# Shaping a minibinder around a tryptophan of a DIP1984 family protein

A tryptophan, with its broad aromatic ring system, is the landmark of this site on the target, a DIP1984 family protein. Around it lies a mostly helical surface that mixes charged and nonpolar side chains. Every structure described here, like every gain, loss or lack of change in binding, is a computational estimate rather than a measurement.

Target sequence: MRIGTMDIGRKKRGVTGMKVAEALALRADAARRVDQLKARIVANARYQEGEEPSENAATLLAEAGTTLDHLEELIRRINRTNAAATIGPDGTLSDALARRDTLRLRHSVVTAAADAAAGKNTGYQRQLRSELKMLSALRVSALRAQSDALSREIREIDVRIQRANWEVDLLD

Starting binder, 68 residues: DDDDDDEEEDRKKFKKVFRTAIDLLEKGEMSVKDIIKLFQKGLKKVSPKVVERYRANIKNFMEFLESQ

The binder meets the target mainly through helices 1 and 3, both of which reach that tryptophan, Trp166. Each variant makes one or two replacements in the baseline, the best binder so far, and is compared with it. Replaced residues always belong to the binder.

## The rim and the two contact helices

Glu8, on helix 1, only grazes target Thr16. What does reversing its charge with Glu8→Arg do?

Prediction: Binding is essentially unchanged, and the starting design remains the baseline. The arginine brushes target Val15, so this position is probably too peripheral for its charge to matter.

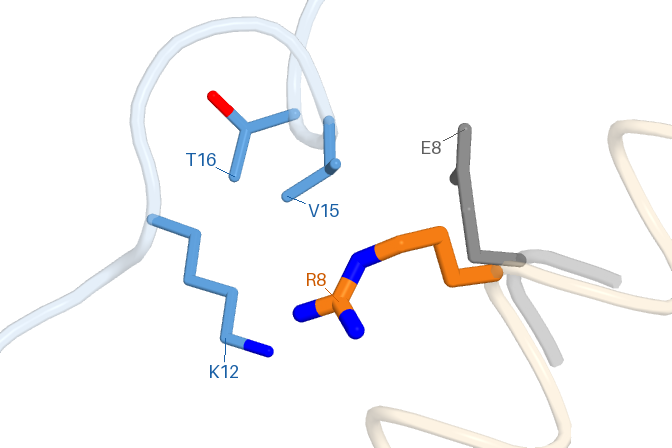
Glu8→Arg near target Lys12, Val15 and Thr16, with the old side chain gray, the new one orange and target residues blue. In every panel, a dashed line is a polar contact in that particular model; a bond that most other predictions lack is treated as absent in the text.

Glu26 rests on target Val159 and forms a salt bridge with target Arg163, while Phe64 covers target Asp158, Val159 and Gln162. How do Glu26→Gln and Phe64→Thr fare?

Prediction: Computed binding stays about level, and the pair is not kept. In a shifted pose, Gln26 hydrogen-bonds to target Arg163 and Thr64 to target Asp158. These bonds may offset the lost salt bridge and aromatic packing.

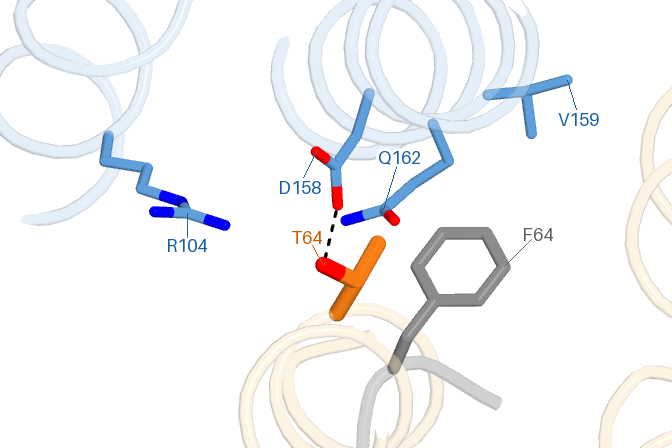
Phe64→Thr beside target Asp158, Val159 and Gln162.

Phe18 and Asn57 both lie against target Trp166, and Asn57 also hydrogen-bonds to the backbone of target Ala21. What follows from Phe18→His with Asn57→Gln?

Prediction: Binding is reduced, so the baseline stands. The variant cannot be placed reliably on the target. Glutamine may be too long for the backbone bond, but either replacement could be responsible.

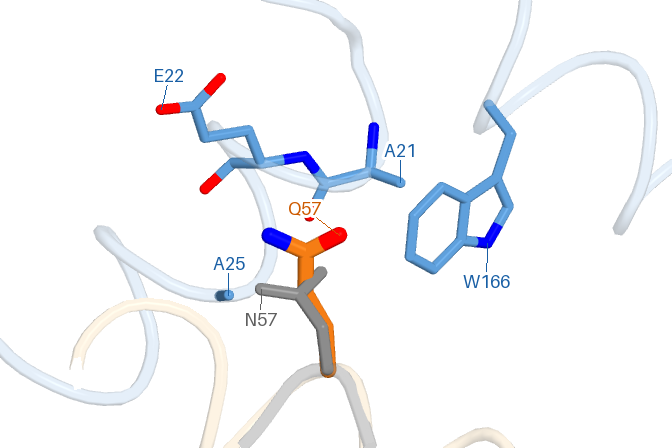
Asn57→Gln among target Ala21, Glu22, Ala25 and Trp166.

Binder Ile22 nestles among target Gln162, Arg163 and Trp166, and Tyr54 hydrogen-bonds to target Glu22. What happens with Ile22→Tyr and Tyr54→Lys?

Prediction: Modelled binding is greatly reduced, and both are discarded. No trustworthy pose emerges, so crowding by the new tyrosine and loss of the ring at position 54 are only possibilities.

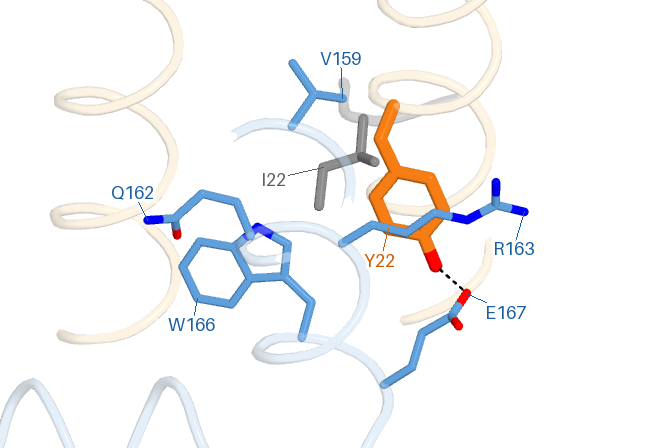
Ile22→Tyr with target Gln162, Arg163 and Trp166.

Phe64 spreads its ring over target Asp158, Val159 and Gln162. What does Phe64→Lys do alone?

Prediction: This replacement sharply reduces expected binding and is dropped. The binder's placement becomes uncertain. Since threonine is tolerated in an earlier pair, the likelier problem is lysine's length or charge, with target arginines nearby, rather than the missing ring.

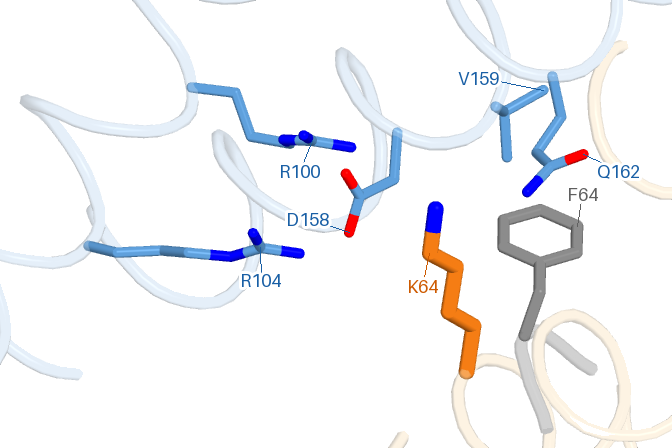
Phe64→Lys near target Arg100, Arg104, Asp158, Val159 and Gln162.

## The tryptophan and its flanks

Phe14 and Phe18 each press against target Trp166. How does the interface respond to Phe14→Leu and Phe18→Tyr?

Prediction: Binding is reduced, leaving the baseline as it is. A smaller side chain or an added hydroxyl might disturb the fit around the tryptophan, though there is no dependable structure to check.

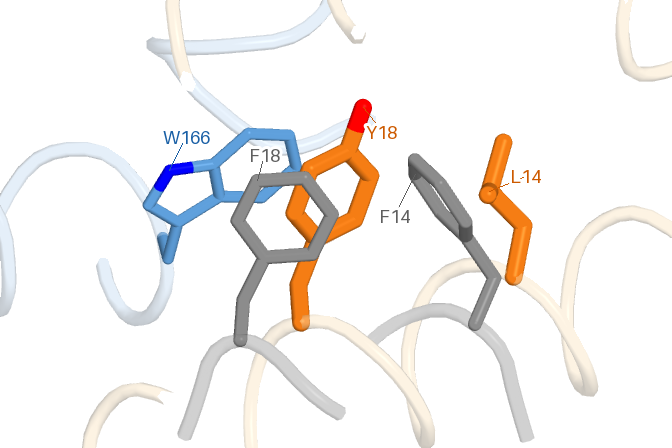
Phe14→Leu and Phe18→Tyr beside target Trp166.

Arg11 forms a salt bridge with target Glu22, as Glu26 does with target Arg163. What comes of Arg11→Asn plus Glu26→Val?

Prediction: The pair reduces computed binding and is set aside. The pose is unresolved, but neither new side chain is charged, and giving up both salt bridges is a plausible cost.

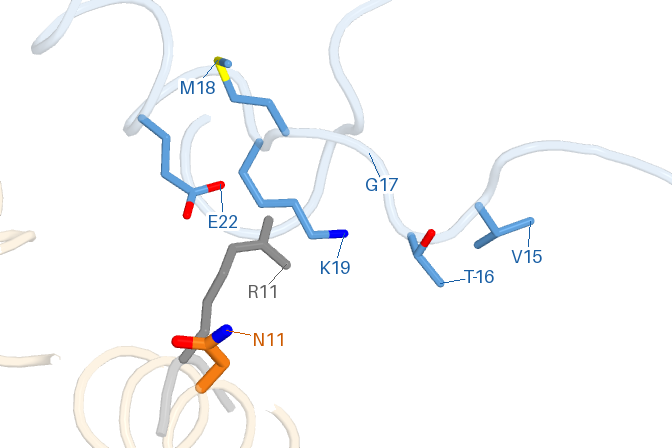
Arg11→Asn near target Val15, Lys19 and Glu22.

Binder Ile22 touches target Gln162, Arg163 and Trp166, while Ala56 sits against target Ala25. What is the effect of Ile22→Trp with Ala56→His?

Prediction: A large reduction in binding results, and neither is retained. No convincing arrangement is found. Both replacements add bulk, which may hold the helices away from the target.

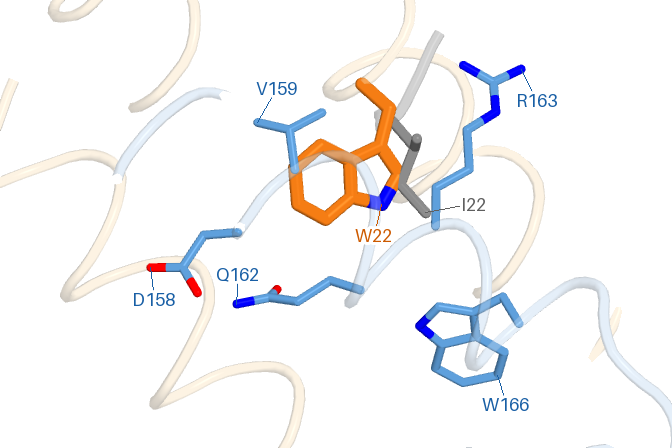
Ile22→Trp among target Val159, Gln162, Arg163 and Trp166.

Phe18 leans on target Trp166, and Phe61 on target Gln162. Where do Phe18→His and Phe61→Met lead?

Prediction: Binding is greatly improved, and this variant becomes the baseline. His18 stays against the tryptophan, Met61 only skims target Gln162, and binder Tyr54 now reaches the tryptophan too. Binder Arg11 adds packing on target Glu22, although binder Lys15 nears the like-charged target Lys19. Slimmer side chains may let the surfaces settle together. His18 also appears in an earlier losing pair, so the credit cannot go to it alone.

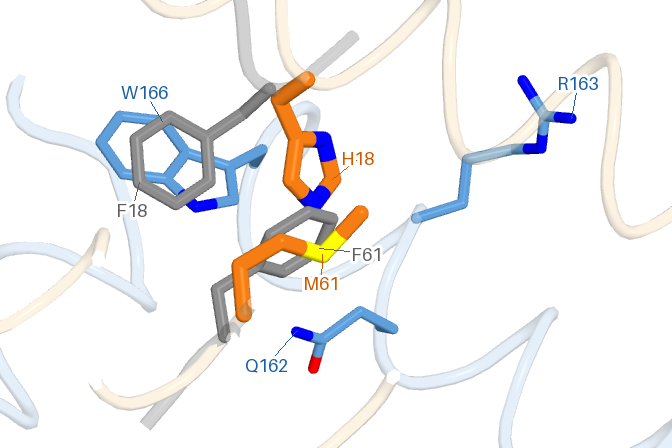
Phe18→His and Phe61→Met with target Gln162, Arg163 and Trp166.

Asp3 makes no lasting contact, whereas Asn57 bonds to the backbone of target Ala21 and touches target Trp166. What do Asp3→Lys and Asn57→Tyr bring?

Prediction: Expected binding is strongly reduced, and the baseline holds. The variant has no well-defined pose. Position 57 is the likelier cause, since tyrosine could hardly copy the short amide's geometry.

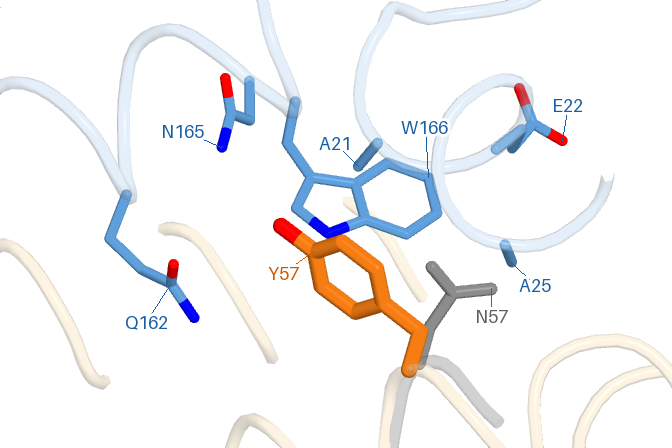
Asn57→Tyr, with the variant laid onto the earlier design's pose, near target Ala21, Glu22, Ala25 and Trp166.

Binder Arg19 makes only glancing contact with target Arg163. What does Arg19→Leu change?

Prediction: Binding is improved, and Leu19 joins His18 and Met61 in the baseline. The leucine lies against target Trp166. As the pose shifts, binder Arg53 meets target Leu26, and binder Tyr54 trades its hydrogen bond to target Glu22 for packing on target Ala25 and Leu26. Binder Arg11 and Leu25 lose some packing. The gain probably comes from nonpolar cover for the tryptophan, perhaps helped by removing a positive charge near target Arg163.

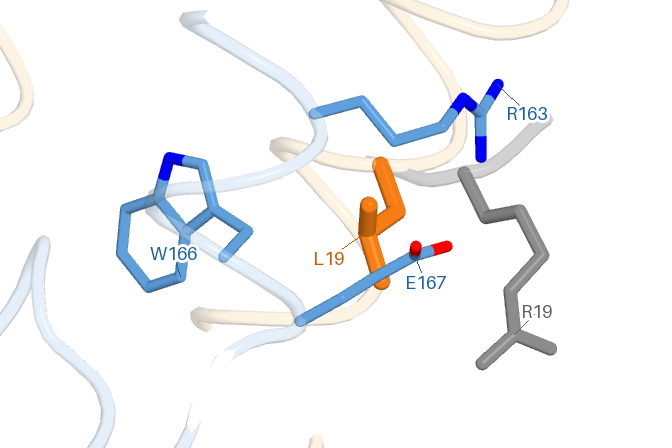
Arg19→Leu beside target Arg163, Trp166 and Glu167.

## Helix 3 and the tail

Tyr54 now lies across target Glu22, Ala25 and Leu26, and the terminal Gln68 rests on target Arg155. How do Tyr54→Phe and Gln68→Phe compare with the baseline?

Prediction: Modelled binding is practically unchanged, and neither is adopted. Both phenylalanines keep the old partners, suggesting that the tyrosine hydroxyl is dispensable in this pose.

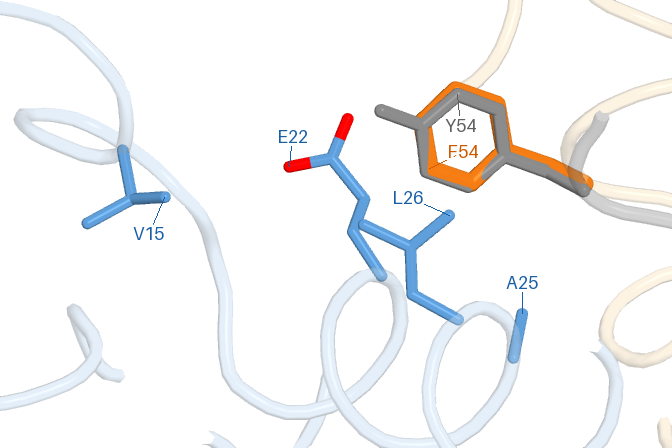
Tyr54→Phe with target Glu22, Ala25 and Leu26.

Arg53 touches target Leu26, and Gln68 touches target Arg155. What about Arg53→Met together with Gln68→Met?

Prediction: There is no appreciable change in binding, so the baseline stays. The methionines make the same contacts, which seem to depend on side-chain carbons more than on polar tips.

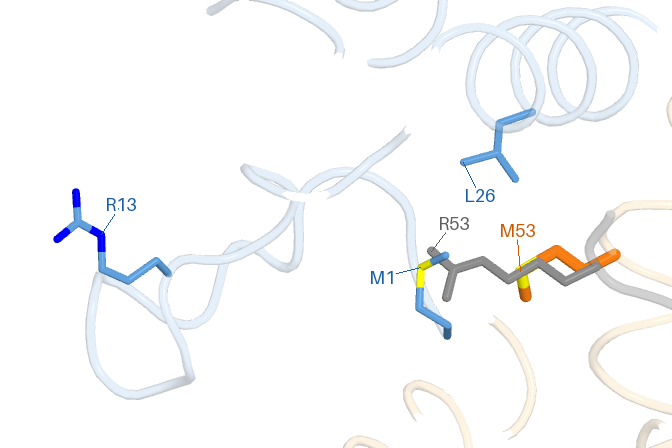
Arg53→Met near target Met1, Arg13 and Leu26.

## The charged residues along helix 1

Glu26 contacts target Val159 and pairs with target Arg163, while Met61 lightly brushes target Gln162 and Trp166. What results from Glu26→Asp and Met61→Asn?

Prediction: Binding remains much the same, and the pair is not carried forward. Asp26 preserves the packing and salt bridge, Asn61 has no persistent partner, and binder Leu19 gains contact with target Arg163. The shorter acid apparently suffices, and methionine's own contacts seem to add little.

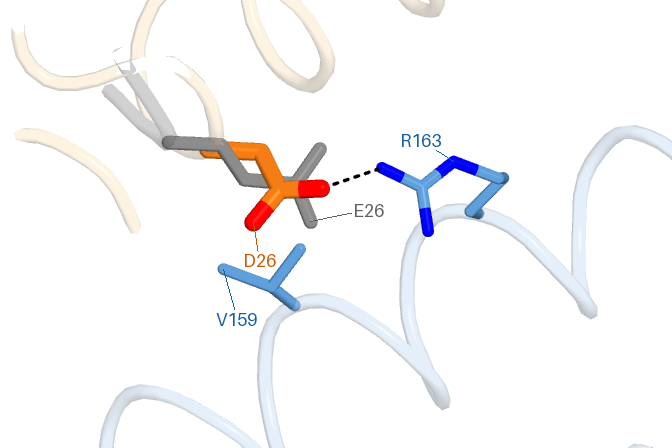
Glu26→Asp beside target Val159 and Arg163.

His18 sits against target Trp166, and Glu26 pairs with target Arg163. How does a variant with His18→Glu and Glu26→His behave?

Prediction: Computed binding is greatly reduced, and the variant is dropped. The pose moves, Glu18 hydrogen-bonds to the tryptophan instead of packing against it, and His26 touches target Val159 and Arg163 without a salt bridge. Lost ring packing, lost charge pairing or both could explain the result.

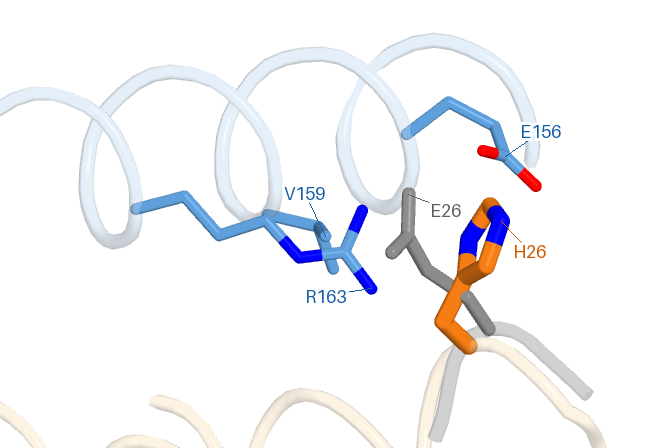
Glu26→His near target Glu156, Val159 and Arg163.

Arg11 and Glu26 hold salt bridges to target Glu22 and Arg163, respectively. What happens under Arg11→Lys and Glu26→Tyr?

Prediction: The replacements strongly reduce binding and are not kept. Lys11 maintains its bridge, but Tyr26 touches only target Val159. Helix 3 also loses contacts, including a salt bridge from binder Arg55 to target Asp29 and a hydrogen bond from binder Asn60 to target Gln162. Position 26 is the likelier cause, though it is not tested alone.

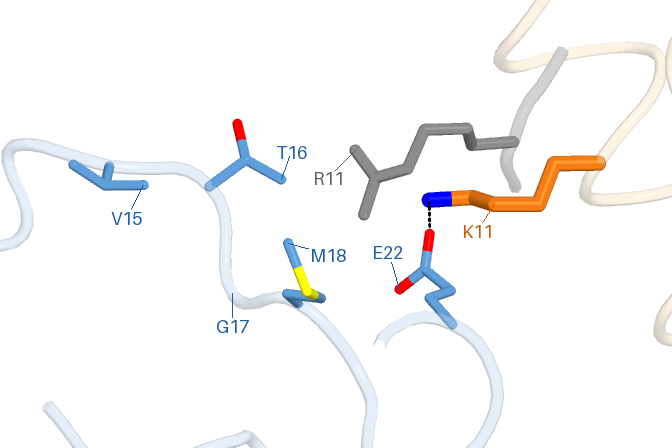
Arg11→Lys with target Val15, Thr16, Gly17, Met18 and Glu22.

Binder Lys15 lies against target Trp166 and the like-charged target Lys19, while Tyr54 covers target Glu22, Ala25 and Leu26. What do Lys15→Arg and Tyr54→Phe do?

Prediction: Expected binding is about unchanged, as is the choice of baseline. Arg15 adds a salt bridge to target Glu22 and a hydrogen bond to the backbone of target Gly17, while Phe54 loses target Ala25. The contacts do not explain why the new bonds bring no clear gain.

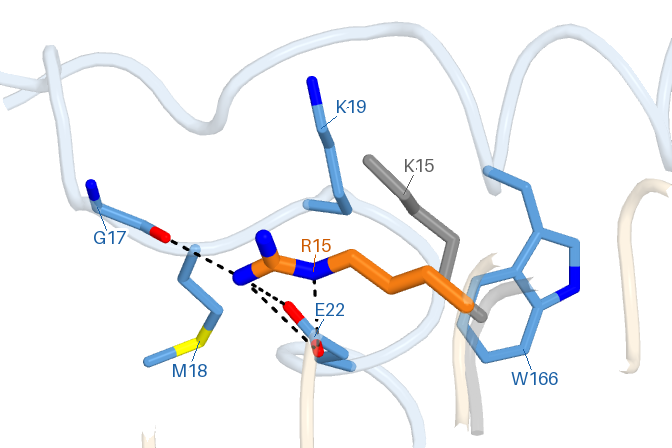
Lys15→Arg among target Gly17, Lys19, Glu22 and Trp166.

## The centre of the interface

Binder Ile22 rests on target Gln162 and Arg163, and Asn57 links the backbone of target Ala21 with target Trp166. What follows Ile22→Trp and Asn57→Val?

Prediction: Binding is heavily reduced, and the baseline is retained. In a shifted pose, binder Trp22 lies over target Asp158, Val159 and Gln162, Val57 makes no stable contact, and binder His18 swaps its packing on target Trp166 for a hydrogen bond. Both the added bulk and the missing backbone bond may contribute.

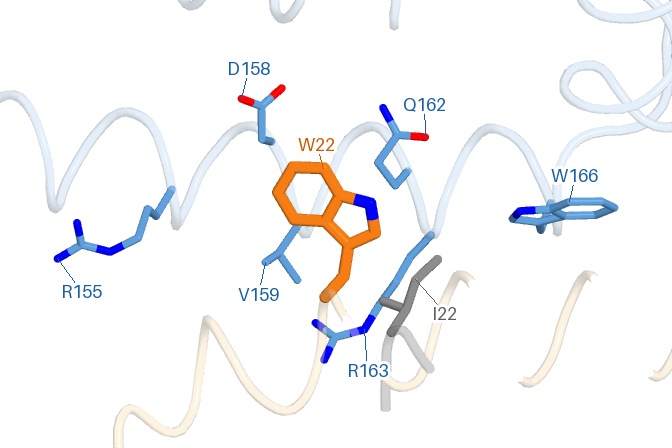
Ile22→Trp near target Asp158, Val159, Gln162, Arg163 and Trp166.

Asp23 forms a salt bridge with target Arg163, and Asn57 bonds to the backbone of target Ala21. How do Asp23→Thr and Asn57→Glu fare?

Prediction: Modelled binding is much reduced, and neither is kept. Thr23 hydrogen-bonds to target Arg163, while Glu57 touches and hydrogen-bonds to target Trp166 but loses the backbone bond. A carboxylate cannot donate a hydrogen bond as an amide can, which may matter alongside the lost salt bridge.

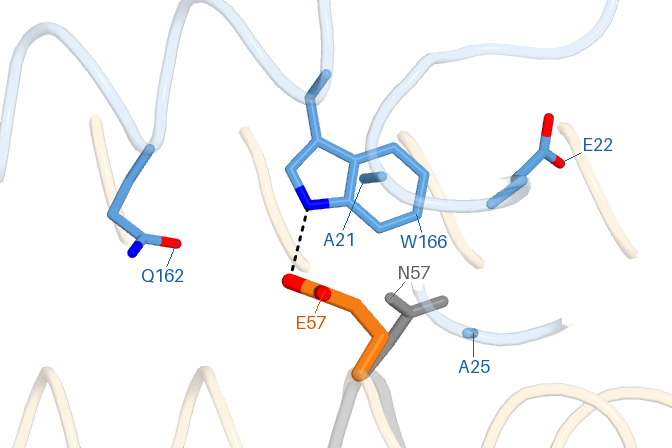
Asn57→Glu among target Ala21, Glu22, Ala25, Gln162 and Trp166.

## The whole interface

The best design overall carries Phe18→His, Arg19→Leu and Phe61→Met. Its predicted binding is greatly improved over the start, and its interface is modelled with confidence.

Final sequence: DDDDDDEEEDRKKFKKVHLTAIDLLEKGEMSVKDIIKLFQKGLKKVSPKVVERYRANIKNMMEFLESQ

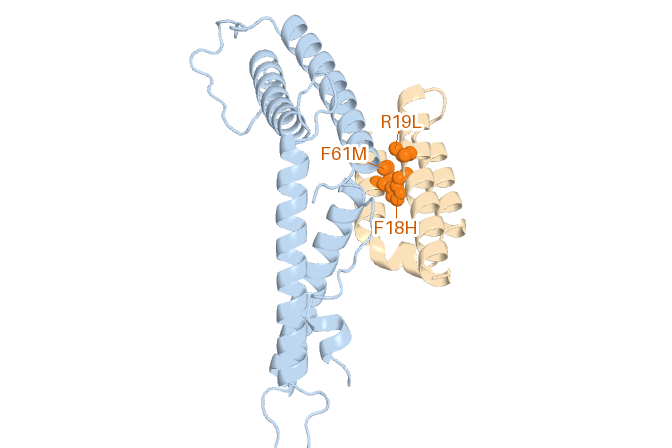
The final complex, with the target pale blue, the binder pale orange and side chains that differ from the start as orange spheres.

The predictions favor a binder that surrounds target Trp166 with rings and aliphatic carbons, here from Phe14, Lys15, His18 and Leu19. Only the leucine's benefit is isolated, since His18 and Met61 succeed as a pair. Nearby, they favor a compact isoleucine at binder position 22 and an asparagine at 57 that bonds to the backbone of target Ala21. Every variant with a large aromatic at 22 or a substitute at 57 has reduced predicted binding, although each carries a second replacement.

Around this centre, the favored design sets acids at binder positions 23 and 26 against target Arg163, and a positive residue at 11 against target Glu22. Position 26 also accepts glutamine, whereas variants with valine, histidine or tyrosine there do worse. Binder positions 53, 54 and 68 tolerate the nonpolar substitutes that preserve their packing, and 61 appears to need no target contact. Position 64 accommodates phenylalanine or, in one pair, threonine, but the predictions argue strongly against lysine there.